Mutating a minibinder against a TonB-like protein from Stakelama

The starting design was a 92-residue minibinder that sat with its first helix and second strand against a TonB-like protein from Stakelama, possibly a single domain of it. No experiments stand behind what follows: the structures and the binding outcomes are all predictions.

Target sequence: MKTLFAMLAAMLGQQSGMLGLTLPIDWDSMTPLPYQRQPVVTAQMSRFVAKEMAFSKCPMPPQQNGRHIVALDIAVLLSDDGSVRATIPRAINCSAVEQYGAGLVSTFARNNLDPQTGDPSGWYRATVTFEWK

Starting binder: MKTFIDLYAKKKEGDISEQALKLIELLEKLGVKDYELFVIPRNKLGFSDSEIPPEVSGGFRILFSKMSPEEIQKVIEFLEKNGFKAKVRTVQ

The predicted pose of the binder on its target:
Amino acid sequence: MKTLFAMLAAMLGQQSGMLGLTLPIDWDSMTPLPYQRQPVVTAQMSRFVAKEMAFSKCPMPPQQNGRHIVALDIAVLLSDDGSVRATIPRAINCSAVEQYGAGLVSTFARNNLDPQTGDPSGWYRATVTFEWK
Amino acid sequence: MKTFIDLYAKKKEGDISEQALKLIELLEKLGVKDYELFVIPRNKLGFSDSEIPPEVSGGFRILFSKMSPEEIQKVIEFLEKNGFKAKVRTVQ
């Protein structure tokens, strides 16, 4: 009995130990969070982000067509009953906006996910995009 | 009665998302299943500014829904042995 089976088990076991998410996080490969009703990022939410980024002196991406655009990826851990266990923002060097976006996604997901045809537990990606002039 | 903890990573090891995954892994090792975890900016953590190293920009809040104070204290002790500084907070 060689190490072949041990290598396969180690790969699967490591993902299980982190609820199926490994470091470094591969943000692009995560399953999108399956909203039942697609949430709307309102102008008021984007204005709040604009004010927080200015107050906290966060780094700003270059303008696109005269607009500021901040896209924030959120990793969402669902429990086996489909409830949100964690919302973890991708770092953008702006802690206040990271926390705000994570909180928005938790709110957007509450009672708003498509019923899953299996075990809903695991990691999902939700992206919140803020945009203002 | 609602009990939660505020915590931050004592040493900067990776970004906030990597620290969060380490934290979740530690909770899984303890068998803790009934929690909700939030990322909290530095200025909203329940620590004085002088308690938090200057390179730390934020931390975490963990809400527990089905755990006794004794079980939560064991969680805190484990997290503190594993690179976090933690404080218990209780809301009536």

The binder's strand ran beside the target's R85 to P89 strand, with a backbone hydrogen bond from binder L37 to target R85. Its helix covered a nonpolar patch that included target L21, L23, I25, W27, L77, I88 and W123, while binder loop residues P41 and S57 reached the target helix around S95 to Q99. All mutations below are in the binder, and each design was built on the running best.

The first design was S17->Q + E28->K. In the binder's helix, S17 rested against target W27, and E28 grazed target M18 and L19. Predicted affinity improved over the start, making this the running best. Q17 lay against target I25 and I88 and hydrogen-bonded to the backbone of P89, while K28 only brushed target L19. Binder L37 gained a backbone bond to target T87, and binder E36 reached target S106 and R110. Glutamine's reach plausibly helped, though the two mutations were not tested separately.

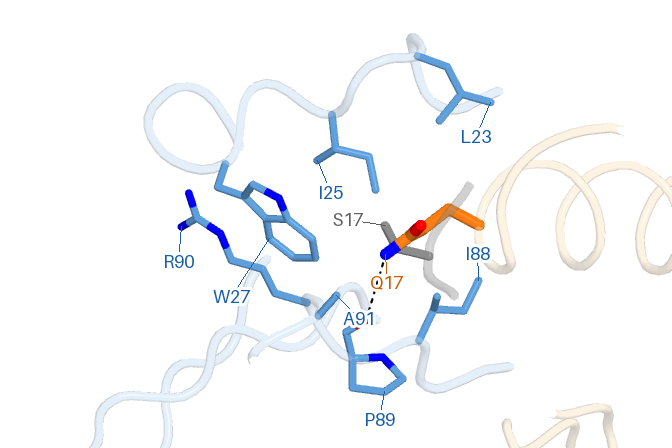
S17->Q near target I25, W27, I88 and P89, with the old side chain gray, the new one orange and target residues blue. Dashes in these pictures mark polar contacts in a single prediction; the description keeps to bonds found in a majority of the models.

Next came I24->W + F38->A. Helix residue I24 had nestled against target L77 and W123, and strand residue F38 lightly touched target T87 and S106. The model rated this binder much looser than the running best. It could not be placed reliably, so there were no new contacts to read. Tryptophan may have crowded the patch, or losing the phenylalanine ring may have undermined the strand.

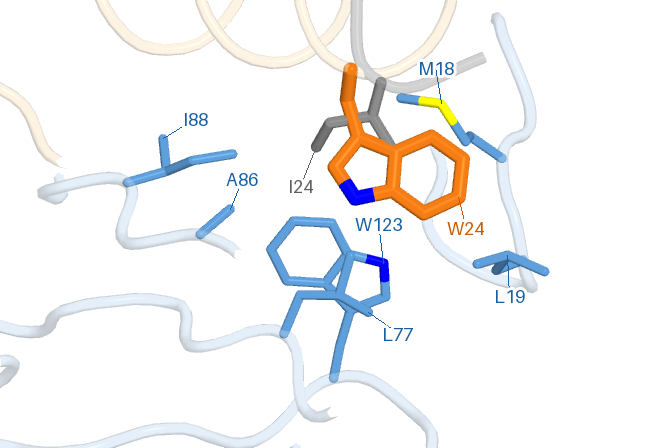
I24->W with target L77, I88 and W123.

In K28->L + E36->Q, the old lysine skimmed target L19, while E36, on the strand, had a hydrogen bond to target S106 and a salt bridge to R110. This variant showed poorer predicted binding. L28 hardly met target M18, and Q36 bonded to the backbone of target V84 instead. Binder Y35 and K44 also lost their bonds to target R85 and Q99. A neutral amide cannot form a salt bridge, which may account for part of the loss.

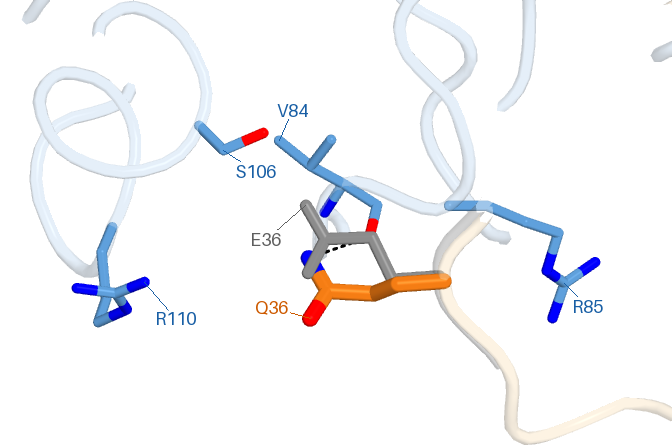
E36->Q with target V84, R85, S106 and R110.

V39->S + K44->H changed a strand valine lying against target I88 and P89 and a loop lysine hydrogen-bonded to target Q99. It left the predicted hold on the target much looser. S39 touched target Q99 instead, H44 found no lasting partner, and binder I24 came off target L77. Serine is probably a poor cover for that nonpolar spot, but the lost lysine bond could have mattered too.

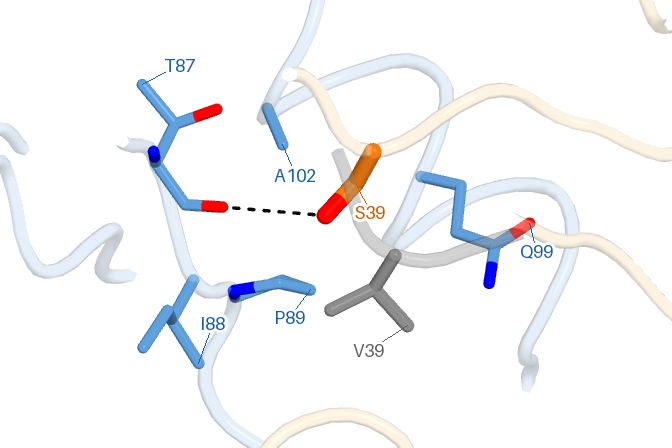
V39->S with target I88, P89 and Q99.

Then came E18->H + L37->Q. Helix residue E18 leaned on target L23, while L37 paired with the backbone of target R85 and T87 and touched A86. Computed binding went down. H18 still met target L23, and Q37 kept its contacts with target R85 and A86 but lost the T87 bond. Since that bond uses the main chain, the side-chain changes may have altered how the strand sat.

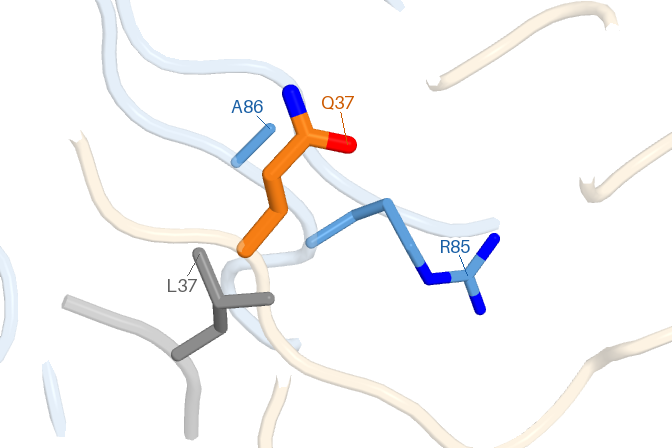
L37->Q with target R85 and A86.

Q17->E + K44->E put acids in place of the glutamine contacting target I25, I88 and P89 and the lysine bonded to target Q99. Predicted affinity fell sharply from the running best. E17 kept target I25 but left I88 and bonded to the backbone of A91. E44 had no stable contact, and binder L37 lost its bond to target T87. A charge beside the nonpolar patch may have been costly, and glutamate cannot donate hydrogen bonds as glutamine does.

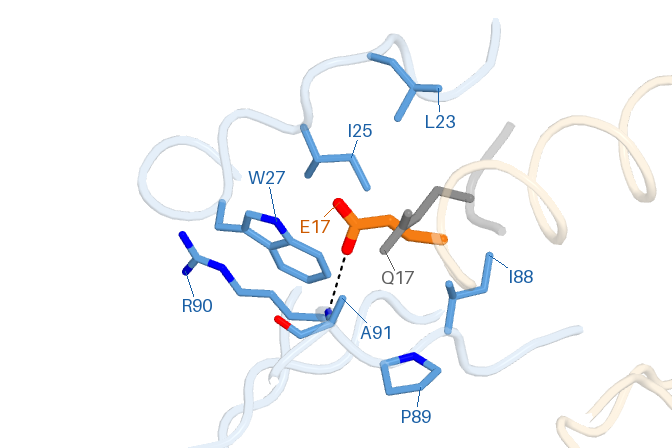
Q17->E with target I25, I88, P89 and A91.

N43->D + K44->E altered neighbouring loop residues, of which only K44 had a steady partner, target Q99. The result was likely a looser binder, according to the model. D43 stayed clear of the target and E44 still bonded to target Q99, so the contacts did not explain the drop. Extra negative charge in the general vicinity of target E98 is one possibility.

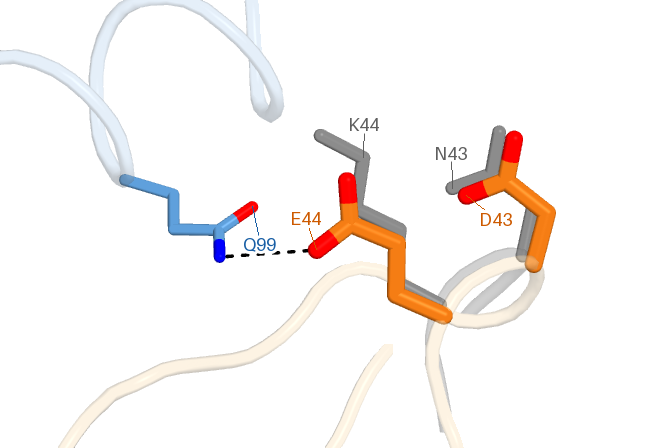
N43->D + K44->E with target Q99.

F38->K + K44->Y replaced the ring that brushed target T87 and S106, along with the lysine bonded to target Q99. The variant showed weaker modelled binding. K38 just reached target T87, Y44 only grazed target Q99, and binder Y35 lost its backbone bond to target R85. Every replacement of K44 so far had fared worse, but always alongside another mutation.

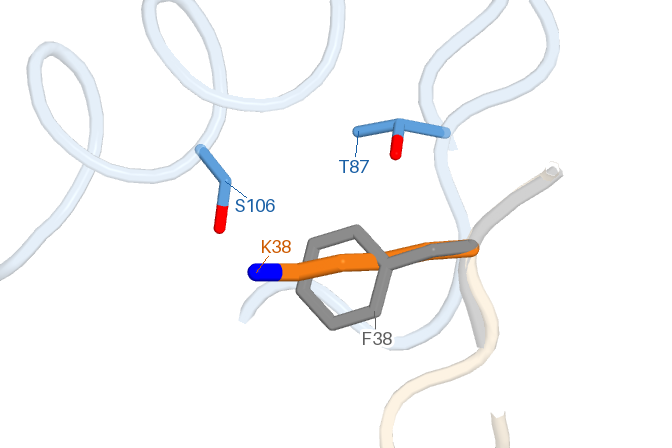
F38->K with target T87 and S106.

D15->T + I16->T changed the spot where a loop enters the first helix, and neither old residue had a steady target contact in the running best. It left the predicted hold much tighter, and this design became the running best. The binder shifted, bringing T15 against target A91 and T16 against target P89 and Q99, with hydrogen bonds from T16 to target E98 and Q99. Binder Q17 now bonded to the backbone of target A91, and binder I24 met target M18. Threonine offers both a methyl and a hydroxyl, which seems to suit this partly polar surface. Removing an acid near target E98 may also have helped.

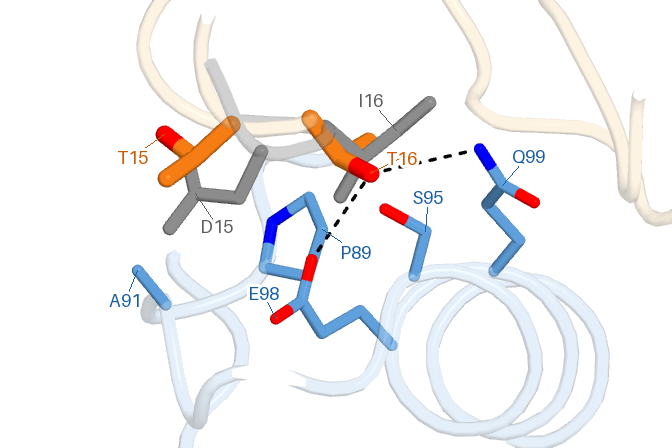
D15->T + I16->T with target P89, A91, E98 and Q99, the old binder laid onto the new pose.

With both threonines carried forward, the next design was I24->V + R89->I. I24 now rested on target M18 and L19, while binder R89, in the fourth strand, had no regular target contact. Predicted binding stayed about where it was, and the running best stood. V24 kept target M18 but not L19, and I89 remained off the interface. A slightly smaller nonpolar residue apparently sufficed at 24.

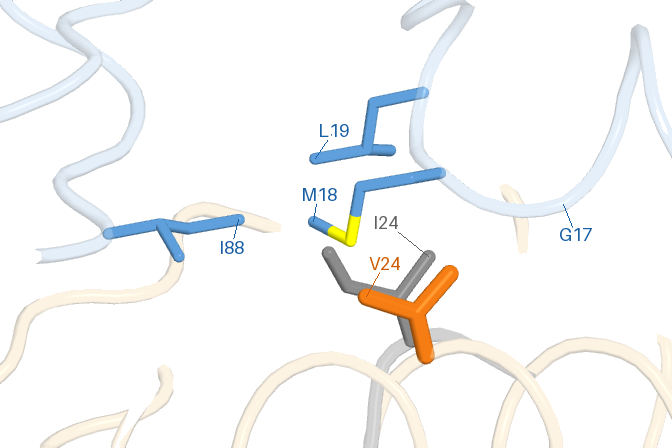
I24->V with target M18, L19 and I88.

K29->E + F38->L combined a helix position without a target partner and the ring now lying against target V84 and R85. Computed affinity was roughly retained, so neither mutation was kept. E29 stayed out of contact, L38 lightly touched target V84 to T87 and S106, and binder E25 picked up target M18. Position 38 evidently did not need an aromatic ring.

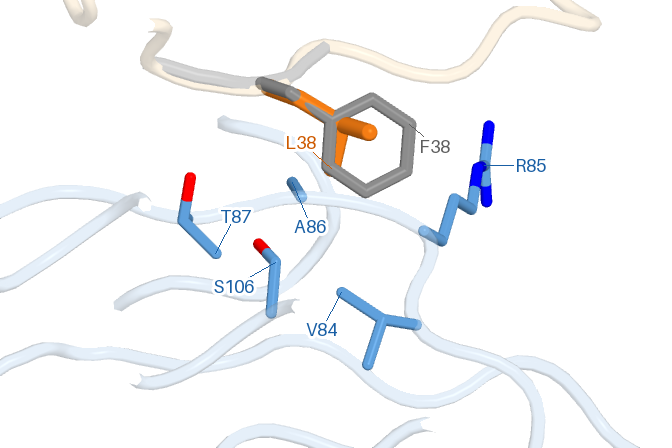
F38->L with target V84, R85, T87 and S106.

In K29->E + S57->D, the lysine again had no partner, whereas loop residue S57 sat against target A96 and hydrogen-bonded to its backbone and to Q99. The binder was predicted to be far looser than the running best. D57 bonded to target S95 instead, and binder G58 and V39 lost backbone bonds to target Q99 and T87. Since K29->E had just been tolerated, the aspartate was the likelier cause, perhaps fitting badly where serine had tucked in.

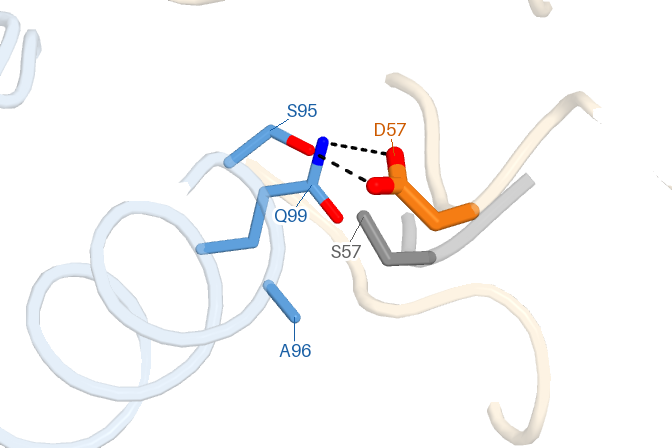
S57->D with target S95, A96 and Q99.

E36->P + S57->E changed the glutamate now resting on target R85 and the serine bonded to target A96 and Q99. This variant showed much poorer predicted binding. E57 bonded to target S95, P36 only skimmed target V84 and R85, and binder Y35 lost its backbone bond to R85. Proline tends to distort strands, so it may have compounded the loss of serine's contacts.

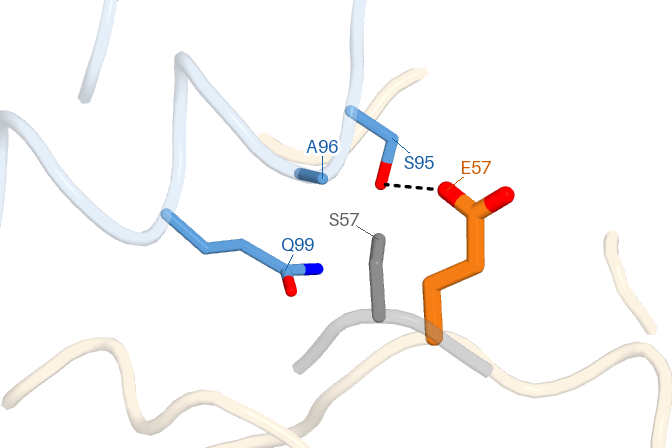
S57->E with target S95, A96 and Q99.

F38->W + V39->P altered adjacent strand residues. F38 lay against target V84 and R85, while V39 made a backbone bond to target T87 and touched P89, Q99 and A102. The pair left the modelled hold far looser. P39 kept the side-chain contacts but not the bond, consistent with proline having no backbone NH. W38 only brushed target T87, G103 and S106, and binder G58 lost its bond to target Q99. Either mutation could have unsettled the strand.

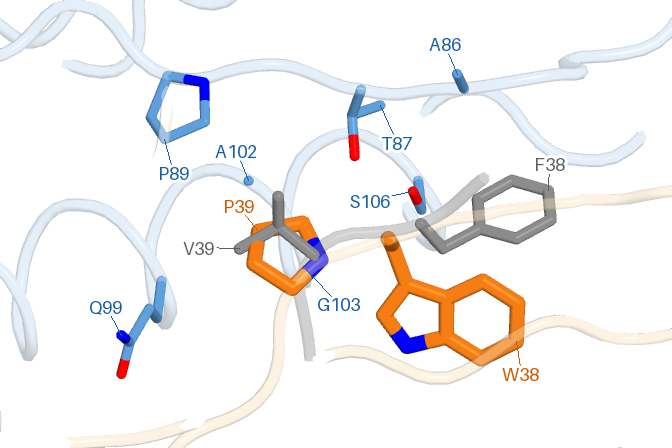
F38->W + V39->P with target T87, P89, Q99, A102 and S106.

K29->E + I72->V changed one residue in each binder helix, neither in steady contact with the target. Expected binding stayed put, and the running best was unchanged. The new residues made no contacts either, which fits their lying outside the interface.

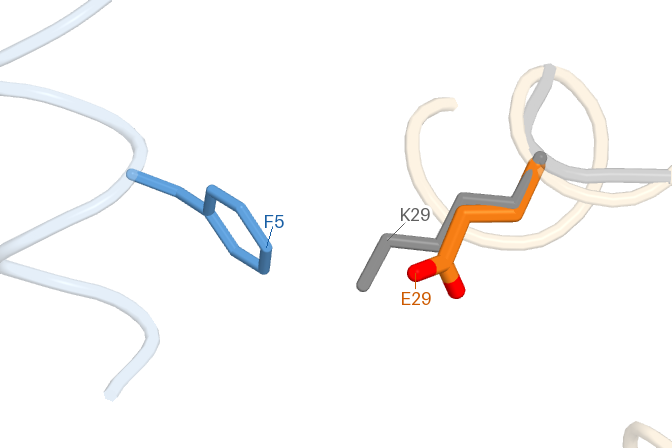
K29->E with target F5.

L37->I + S57->Q replaced the leucine paired with target R85 and T87 and the serine bonded to target A96 and Q99. Predicted affinity diminished greatly. No dependable placement emerged, so contacts offered no explanation. Glutamine is uncharged, which hinted that size mattered at 57, although the isoleucine could also have been responsible.

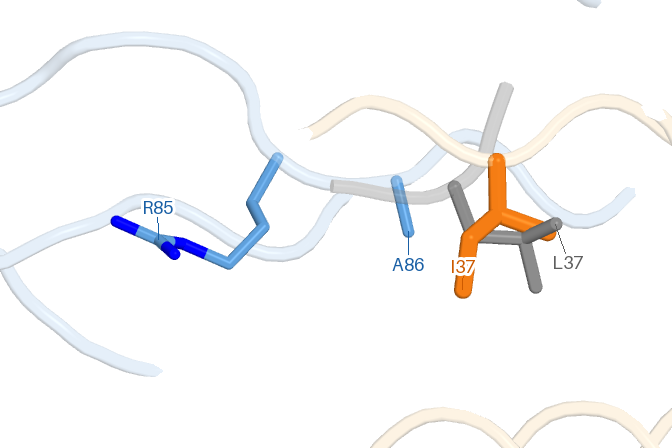
L37->I with target R85 and A86.

V39->H + S57->H swapped out the valine contacting target T87, P89, Q99 and A102 and the serine holding target A96 and Q99. The model judged this binder likely looser than the running best. In a shifted pose, H39 bonded to the backbone of target T87 and touched A102, H57 merely grazed target S95 and Q99, and binder T16 lost its bond to Q99. The rings were probably too bulky for the original fit.

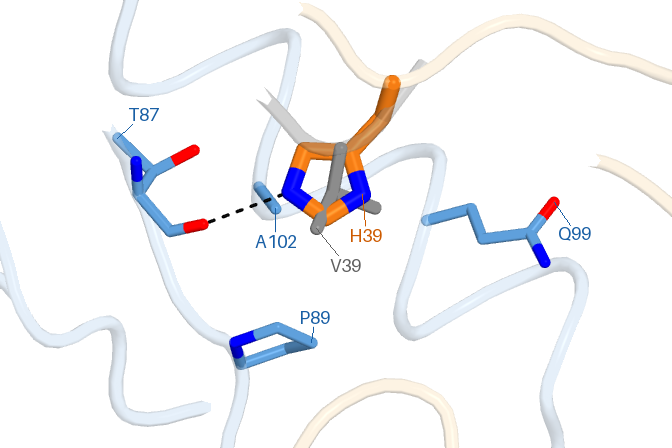
V39->H with target T87, P89, Q99 and A102.

T16->R + Q17->W changed the threonine bonded to target E98 and Q99 and the glutamine that touched target I88 and bonded to A91. The variant showed poorer computed binding. The binder moved, with R16 forming a salt bridge to target E98 and W17 spreading across target L21, L23, I25, W27, A75, I88 and W123. Binder T15, A20 and I24 lost target A91, I88 and M18, respectively. The broad new contacts apparently did not repay the displaced ones.

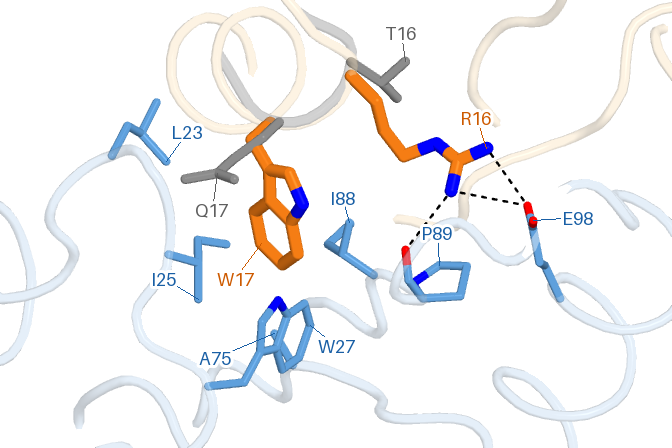
T16->R + Q17->W with target I25, W27, I88, P89 and E98, the old binder laid onto the new pose.

Q17->V + L37->V replaced the glutamine contacting target I88 and A91 and the leucine paired with target R85 and T87. Predicted binding went down steeply. V37 kept its backbone bonds, but the pose shifted, with V17 against target I25 and I88. Binder T15 lost target A91, and T16 lost target P89 and E98. Valine's side chain cannot hydrogen-bond, so glutamine may have been positioning this end of the helix, though V37 could have contributed.

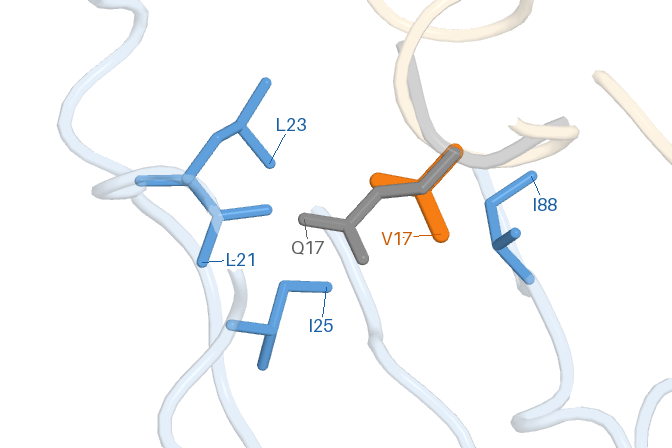
Q17->V with target L23, I25 and I88, the old binder laid onto the new pose.

The overall best carried D15->T + I16->T + S17->Q + E28->K. It was predicted to bind far better than the start, with a confidently modelled interface.

Final binder: MKTFIDLYAKKKEGTTQEQALKLIELLKKLGVKDYELFVIPRNKLGFSDSEIPPEVSGGFRILFSKMSPEEIQKVIEFLEKNGFKAKVRTVQ

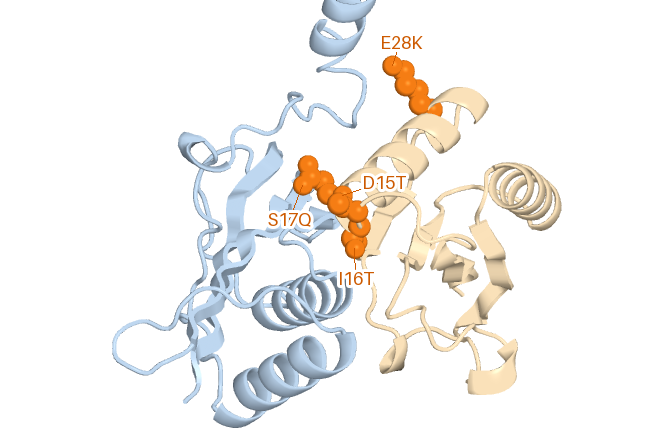
The whole final complex, target pale blue and binder pale orange, with side chains that differ from the start as orange spheres.

The predictions favor a binder that pairs its strand with target R85 and T87 through the backbone of positions 35, 37 and 39. Leucine at 37 and valine at 39 were never bettered, and phenylalanine or leucine served at 38. At the helix tip they favor threonines at 15 and 16, facing target P89, A91, E98 and Q99, followed by glutamine at 17 to contact I88 and bond to the nearby backbone. Modest nonpolar side chains at binder 20, 21 and 24 cover target I88, L23 and M18, while serine at 57, beside G58, fits against target A96 and Q99.

Since mutations came in pairs, the warnings are inferences. The predictions argue against proline in the pairing strand, larger or acidic residues at 57, acids at 17 or 44, and bulky helix residues that add contacts while displacing those around target A91 and Q99.